# Fitting a minibinder to a Lachnospiraceae metallophosphoesterase

The surface this binder covers is a patch of helices and adjoining loops on a metallophosphoesterase from Lachnospiraceae. The binder, 63 residues long, meets it mainly through its second and third helices. All structures and binding outcomes here are computed, not measured.

Target sequence: MNFYIADMHFGHKNVIRYDNRPFDSIEEMDKAMITLWNETVGDNDVVYILGDFSWYKEEKTAFILGCLKGHKVLIRGNHDHISPKVARHFERICEYAEIKDGEEKVVMSHYPMPFWNGQHRNSIHLYGHVHNSHQYNYCLSIEKELRQLQDIPMRMFNVGCMMTYMNYMPRTLNEILESKGGTEDGQK

Starting binder: MTEEIKKKIKEIASKGYDEELVDEFLDEYKPKIRAGEADLEEFKLFMEFLDAFENGDFEKLRR

Predicted structure:
């Protein structure tokens, strides 16, 4: 089973306030995210981490990775510093990936892209980086304009862990796509 | 369980810096965390141990 998540920010105290994360401390956040991951992901599953995984140095980052179930693929973000000790926990480290997940083509990068490979054939773009910020709101405005004015398919999704539909755990593609049904009705 | 973690930390500290003992300690607790068997207090103690080890604070580890 393939799972997707971005922007966990293990060890980042300030992200709790920045994203309005529902945790009182770094330790509470980190433990909660590890618990949620391990309740969802099995040992034979694959998790695609779309960047900004940890603010810790290598020892704590490697330890956390060793505590997380499943095979891990890192799509590097701007804050991912990868030592040899950390790198061994990933099956693959890259900055861009395309995979097949069921009938869907999935195009992944840390940063949102308004145009991606296979877009006109309804491929899906997953991204992180922007969290629930003003930058995310700009992404939504660009997406709306391209969809409405240019009739361009815009099947793109923020998989940052702080998104309501992510709820701080890795999600399957189907779970992420189901959030779009609510988004299509989201003028309410 | 908290006292077990404290006891092992003190034991490692009493033997000085020994990377193999630290690695064995880390490997012992990963499965417990993966299984959801560690509470928040235990997790905090373990993260404090890693912080001290990572920063080379050997006096803290010896206590």
């Amino acid at each position: 089973m393939n799972f997707y998540i971005a922007d966990m920010h293990f060890g980042h105290k300030n992200v709790i306030r920045y994203d309005n994360r529902p945790f009182d401390s770094i330790e509470e956040m980190d433990k909660a995210m590890i618990t949620l991951w391990n309740e969802t992901v099995g040992d034979n599953d694959v998790v695609y981490i779309l960047g900004d995984f940890s603010w810790y140095k290598e020892e704590k980052t490697a330890f956390i990775l060793g505590c997380l179930k499943g095979h891990k693929v890192l799509i590097r973000g701007n804050h991912d510093h990868i030592s040899p000790k950390v790198a061994r926990h990933f099956e693959r480290i890259c900055e861009y990936a395309e995979i097949k997940d069921g009938e869907e083509k999935v195009v992944m990068s840390h940063y949102p892209m308004p145009f991606w490979n296979g877009q006109h054939r309804n491929s899906i773009h997953l991204y992180g980086h922007v969290h629930n910020s003003h930058q995310y709101n700009y992404c939504l405005s660009i997406e709306k304009e391209l969809r409405q004015l240019q009739d361009i398919p815009m099947r793109m999704f923020n998989v940052g862990c702080m998104m309501t539909y992510m709820n701080y755990m890795p999600r399957t593609l189907n779970e992420i796509l189901e959030s779009k049904g609510g988004t299509e009705d989201g003028q309410k | 369980m908290t006292e077990e973690i404290k006891k092992k930390i003190k034991e490692i500290a009493s033997k000085g810096y020994d990377e193999e003992l630290v690695d064995e300690f880390l490997d012992e607790y990963k499965p417990k965390i993966r299984a959801g068997e560690a509470d928040l207090e235990e997790f905090k103690l373990f993260m404090e141990f890693l912080d001290a080890f990572e920063n080379g604070d050997f006096e803290k580890l010896r206590r």

Each variant is made from the working design, the best so far, and compared with it. Target residues are always introduced as the target's; all others belong to the binder.

## Helix 3

Q: D51 forms a salt bridge with target K60, while E54 touches target K57 and hydrogen-bonds to the backbone of target E58 and E59. What is the predicted effect of D51Y with E54Q on binding?

A: Strongly negative. Y51 only grazes target K60, and Q54 stays beside its neighbours without the hydrogen bonds. Removing two negative charges near target lysines probably costs attraction, though the replacements cannot be judged separately.

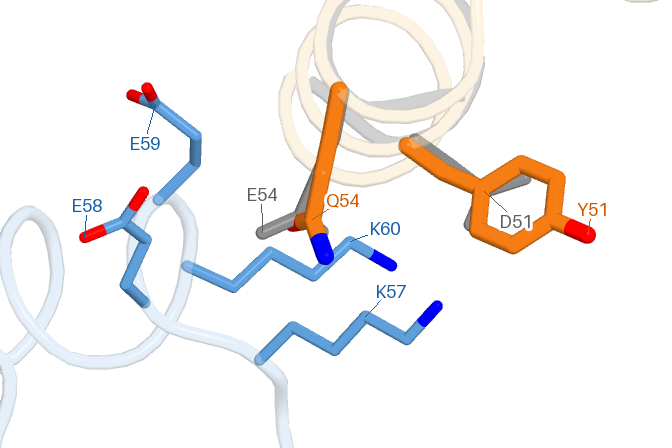
D51Y and E54Q near target K57, E58, E59 and K60, with old side chains gray, new ones orange and target residues blue. Here and below, any dashes link polar atoms that lie close in one sampled model; the text goes by what most predictions agree on, which may be fewer bonds.

Q: L50 rests against target K60 and F63, and E54 bonds to the target backbone. Does L50E with E54K leave binding unchanged?

A: No, predicted binding falls sharply. E50 keeps only target F63, and K54 loses the backbone bonds and sits near target K85. A charge against an aromatic ring and repulsion between lysines may both contribute.

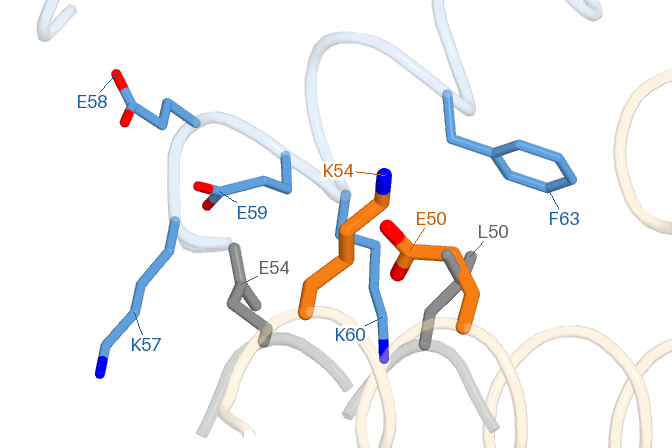
L50E and E54K beside target K57, E59, K60 and F63.

Q: F53 and E54 both lean on target E59. Would dropping F53R with E54H from the panel mean missing a better binder?

A: No, modelled binding declines. R53 still touches target E59, but H54 retains only target K57. The lost backbone bonds are a plausible cause.

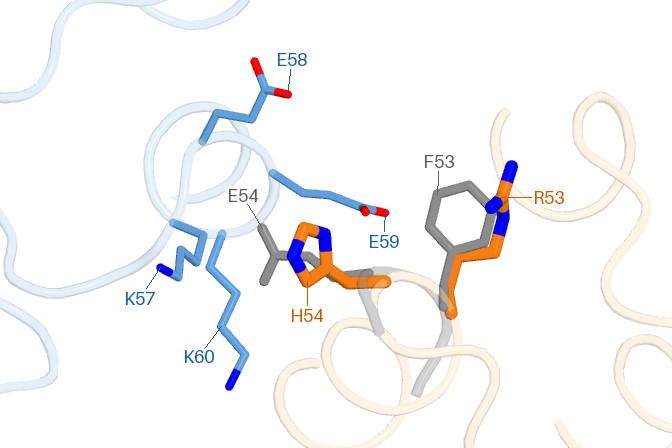
F53R and E54H with target K57, E58, E59 and K60.

Q: K44 touches target E27, while the binder's own K60, in helix 4, has no lasting target contact. What is the predicted effect of K44E with K60R?

A: Neutral. E44 still lies against target E27 despite their like charges, suggesting that charge matters little at this spot. The starting binder remains the working design.

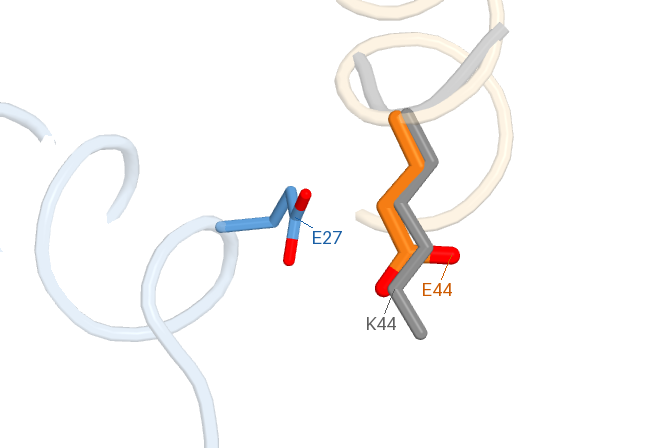
K44E next to target E27.

## Helix 2 and the middle of the interface

Q: I33 contacts target F63 and C67. R34 forms a salt bridge with target D43 and hydrogen-bonds to the backbone of target G66 and L68. Does I33T with R34K leave binding unchanged?

A: No, predicted binding drops steeply, and no reliable bound arrangement emerges. Lysine keeps the charge but may not reproduce arginine's spread of hydrogen bonds, while threonine offers less nonpolar surface than isoleucine.

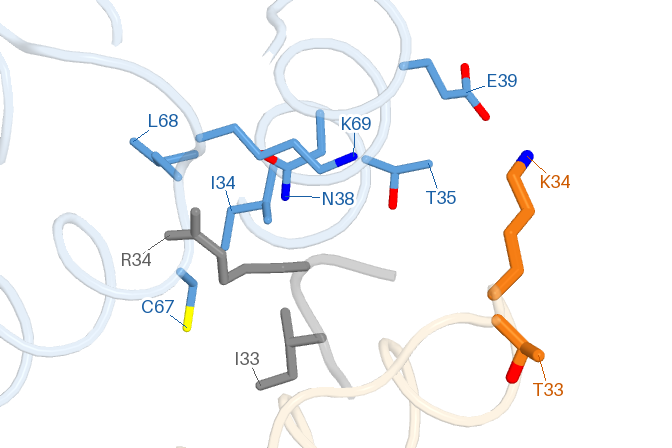
I33T and R34K, overlaid on the working design's pose, near target I34, N38, C67, L68 and K69.

Q: K30 lies along target F63, G66 and C67, F46 touches target F63, and E54 bonds to the target backbone. Would skipping the combination K30L, F46L and E54Q mean overlooking an improvement?

A: No, it is expected to bind less well. L30 keeps the same partners, L46 has no steady contact, and Q54 retains a backbone bond only to target E59. Thinner packing or the missing negative charge could be responsible.

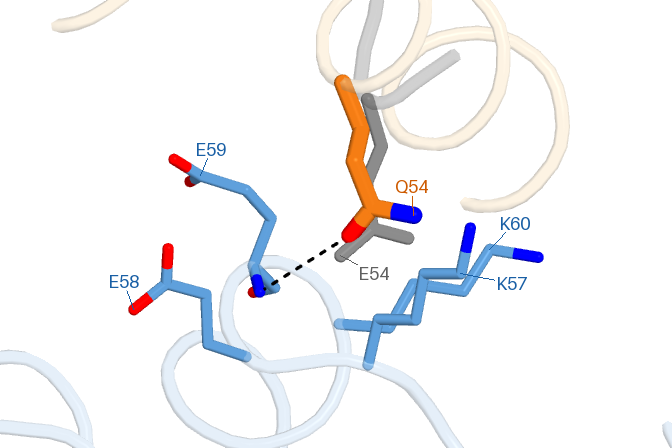
E54Q beside target K57, E58, E59 and K60.

Q: L26 and K30 both touch target F63, while F43 sits against target E27, D30, K31 and I34. What effect do L26G, K30Y and F43E have together?

A: A large negative one, in the prediction, and the binder's placement becomes uncertain. Glycine removes a side chain and can loosen a helix, tyrosine adds bulk, and glutamate brings negative charge toward acidic target residues. Any of these could matter.

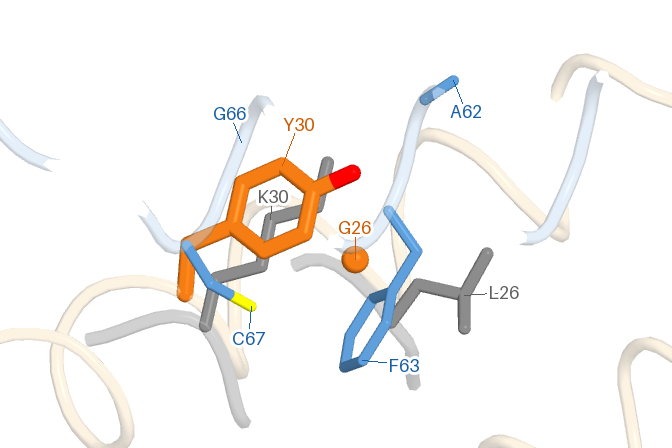
L26G and K30Y with target A62, F63, G66 and C67.

Q: I33 meets target F63 and C67, L50 meets target K60 and F63, and F53 meets target E59. Do I33V, L50I and F53Y leave binding as it is?

A: No, predicted binding goes up, and all three replacements enter the working design. V33 keeps target C67, I50 adds target E59, and Y53 only brushes that glutamate. Elsewhere, Y29 reaches target F63 and N55 hydrogen-bonds to target K57. These modest shape changes may settle the helices better, but no single replacement can take the credit.

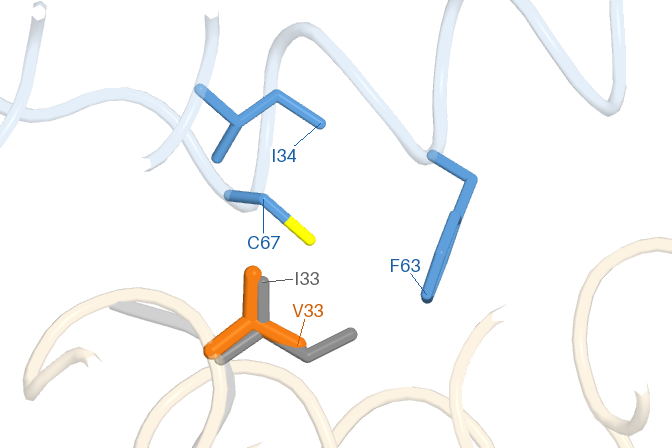
I33V near target I34, F63 and C67.

## The connecting loop and its flanking helices

Q: The backbone of loop residue A38 hydrogen-bonds to target K31, L40 contacts target E27 and K31, and Y53 brushes target E59. Would leaving out the variant with A38D, L40R and Y53F forfeit a better binder?

A: No, computed binding is much weaker. D38 hardly reaches target K31, and R40 shifts to target E28, although F53 regains contact with target E59. A disturbed fit around target K31 is a likely explanation.

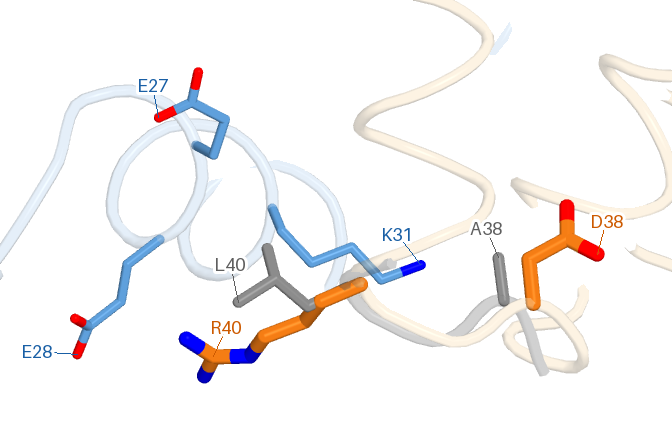
A38D and L40R with target E27, E28 and K31.

Q: L40 rests on target E27 and K31, and E54 bonds to the backbone of target E58 and E59. How does L40Q with E54Q affect predicted binding?

A: Negatively. Q40 gains a hydrogen bond to the backbone of target E27, but Q54 makes no backbone bonds and K44 leaves target E27. The new bond apparently does not repay the losses.

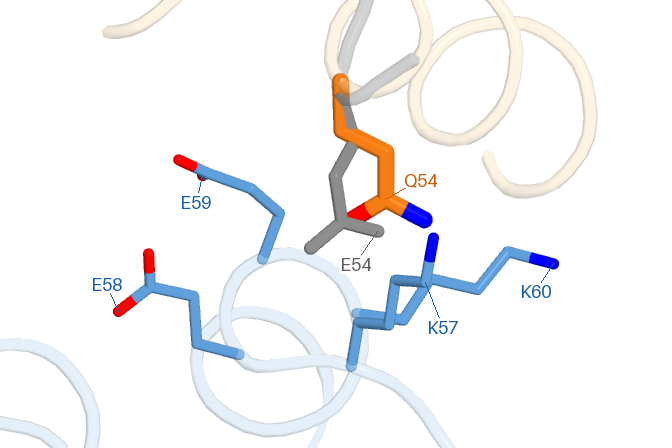
E54Q alongside target K57, E58, E59 and K60.

Q: L40 and F43 share target K31, F43 also touches target D30 and I34, and M47 contacts target Y56, K60 and F63. Is binding unchanged by L40A, F43Y and M47L?

A: No, modelled binding falls a long way, with no dependable placement to inspect. A shorter side chain, an added hydroxyl and a new branch might each spoil a close fit.

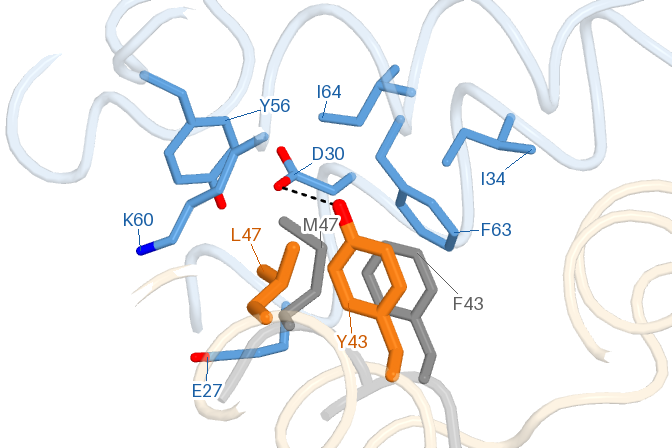
F43Y and M47L among target D30, I34, Y56, K60 and F63.

Q: R34 pairs with target D43, F43 lies by target D30 and I34, and E54 touches target K57 and E59. Would discarding the combination R34Y, F43E and E54K cost us a better binder?

A: No, predicted binding is far poorer, and the bound structure is uncertain. Tyrosine cannot form the salt bridge, and the other replacements would put like charges near target D30 and K57, so several anchors may fail together.

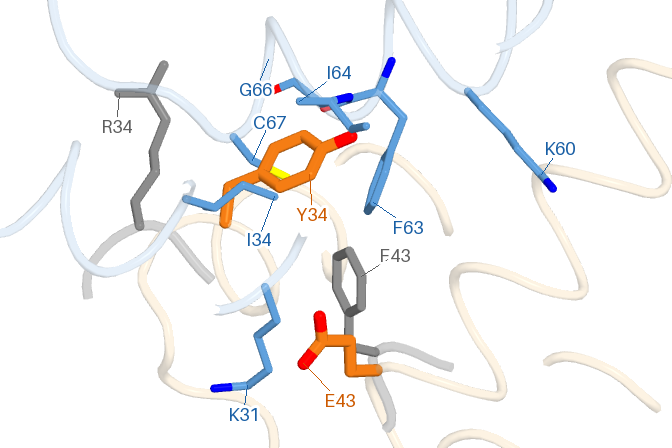
R34Y and F43E, overlaid on the working design's pose, near target K31, I34, F63 and C67.

Q: E19 lightly touches target K85, L26 rests on target F63, and L40 on target E27 and K31. What is the computed effect of E19Q, L26E and L40A?

A: Negative. Q19 makes only glancing contacts, E26 keeps target F63 but sits near target E59, and A40 scarcely reaches target K31. Repulsion between glutamates and lost packing probably outweigh contacts gained elsewhere.

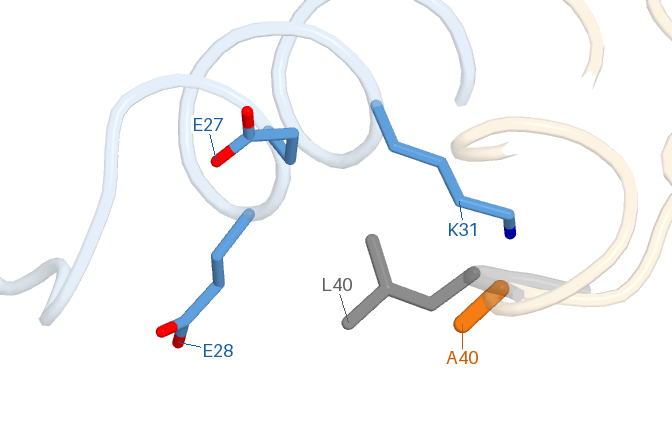
L40A beside target E27, E28 and K31.

Q: D23 has no stable target partner, whereas D51 forms a salt bridge with target K60. Does D23E with D51E leave binding unchanged?

A: Yes, predicted binding is about the same, and neither replacement is kept. E51 preserves the salt bridge, suggesting that either acidic side chain serves here.

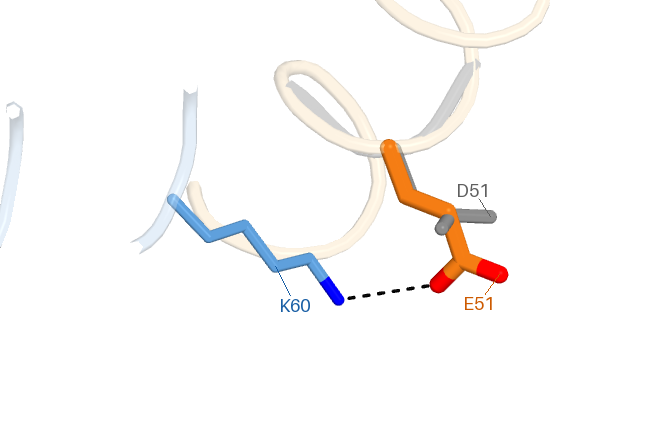
D51E with target K60.

Q: D51 pairs with target K60, and E54 bonds to the nearby target backbone. Would passing over D51W with E54R mean missing a better binder?

A: No, expected binding declines steeply, and the binder cannot be placed with confidence. A bulky ring and a positive charge probably suit this lysine-bearing stretch poorly.

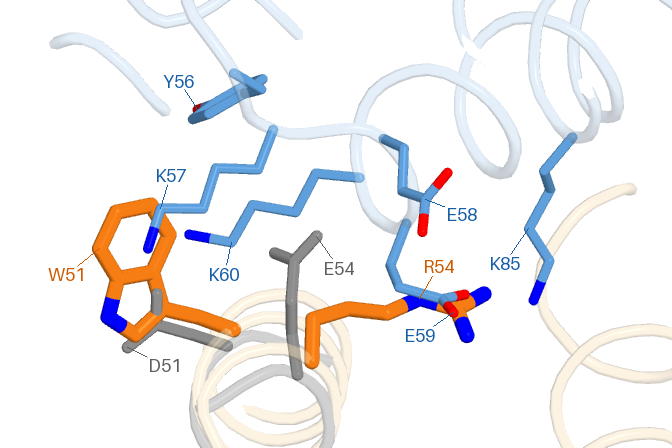
D51W and E54R, overlaid on the working design's pose, near target K57, E58, E59, K60 and K85.

## In and around the rim

Q: Neither Y17, in a loop, nor F58, in helix 4, steadily touches the target. What is the predicted effect of Y17M with F58P?

A: Strongly positive, and both join the working design. Neither new residue holds a target contact. Elsewhere, R34 gains a backbone hydrogen bond with target N38, F46 meets target F63 and Y53 meets target E59. Y29 and N55 lose their added contacts, and E54 loses its bond to target E58. These exchanges do not clearly explain so large a gain; a change in the binder's own fold is one possibility.

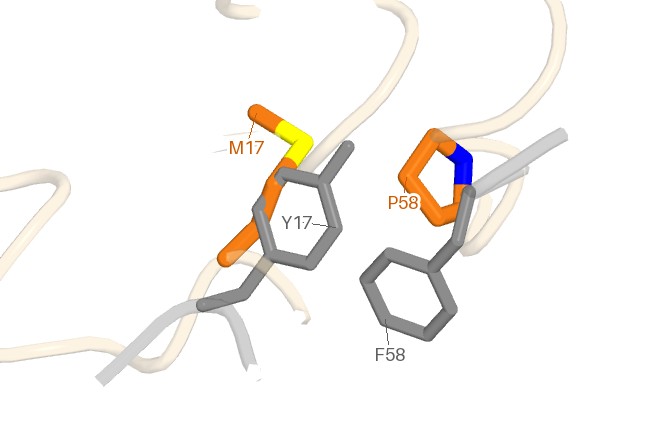
Y17M and F58P, with no target residue close enough to draw.

Q: V33 touches target C67, and K44 touches target E27. Does V33P with K44Y leave binding where it is?

A: No, modelled binding goes down greatly. The binder shifts, with P33 against target C67, L68 and K69, and Y44 hydrogen-bonded to the backbone of target E27. R34 loses its salt bridge and L26 leaves target F63, perhaps because proline distorts helix 2.

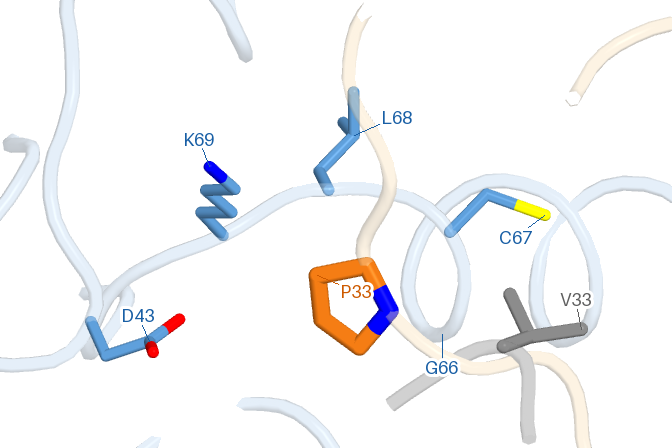
V33P, with the earlier binder overlaid on the new pose, near target D43, C67, L68 and K69.

Q: E19 now forms a salt bridge with target K85, L26 touches target F63, and L40 touches target E27 and K31. Would omitting the variant with E19R, L26V and L40F lose us a better binder?

A: No, predicted binding is much weaker. R19 pairs with target E59 but lies near the like charge of target K85, and V26 only skims target F63. F40 adds target E28, while F43 and K44 lose target E27. Repulsion, shorter reach and crowding could all contribute.

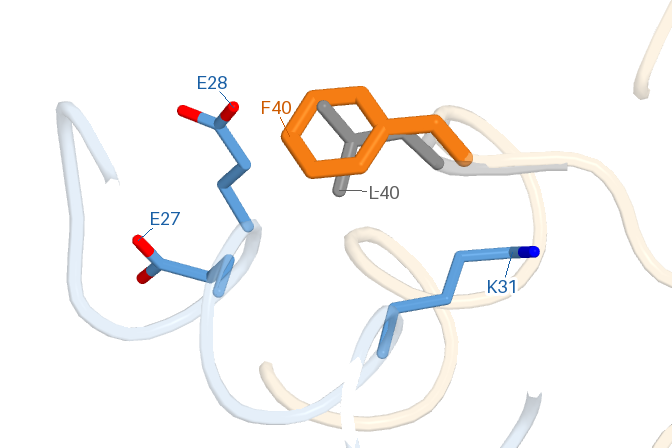
L40F near target E27, E28 and K31.

## The whole interface

The best design carries Y17M, I33V, L50I, F53Y and F58P. It is predicted to bind far better than the start, with a confidently modelled interface.

Final binder: MTEEIKKKIKEIASKGMDEELVDEFLDEYKPKVRAGEADLEEFKLFMEFIDAYENGDPEKLRR

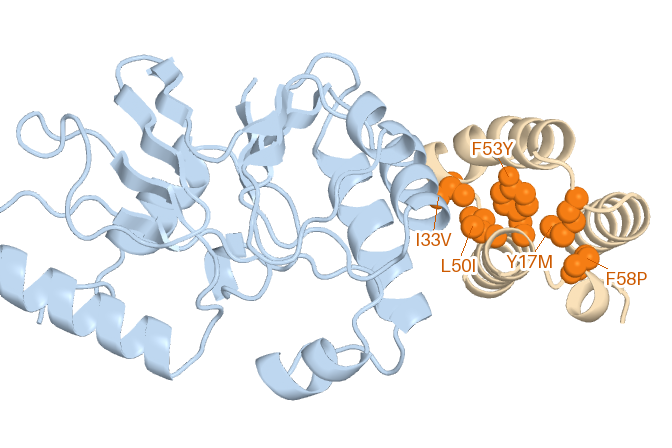
The final complex, with the target pale blue, the binder pale orange and side chains that differ from the start as orange spheres.

The predictions favor close nonpolar packing between charged anchors. L26, F46, M47, I50 and the long side chain of K30 surround target F63, with V33 on target C67. L40 and F43 cover the target helix bearing E27, K31 and I34; every variant replacing either fares worse, though always alongside other changes.

For anchors, they favor arginine at position 34, reaching target D43 and the target backbone, either acid at 51 for target K60, and glutamate at 54 for the backbone of target E59. E19 adds a salt bridge to target K85. M17 and P58 appear worth keeping as a pair despite making no steady contact.

Because the replacements come in groups, the cautions are inferences: avoid removing or reversing the anchoring charges, putting charge at positions 26, 40, 43 or 50, shrinking L26 or L40, and placing proline beside R34.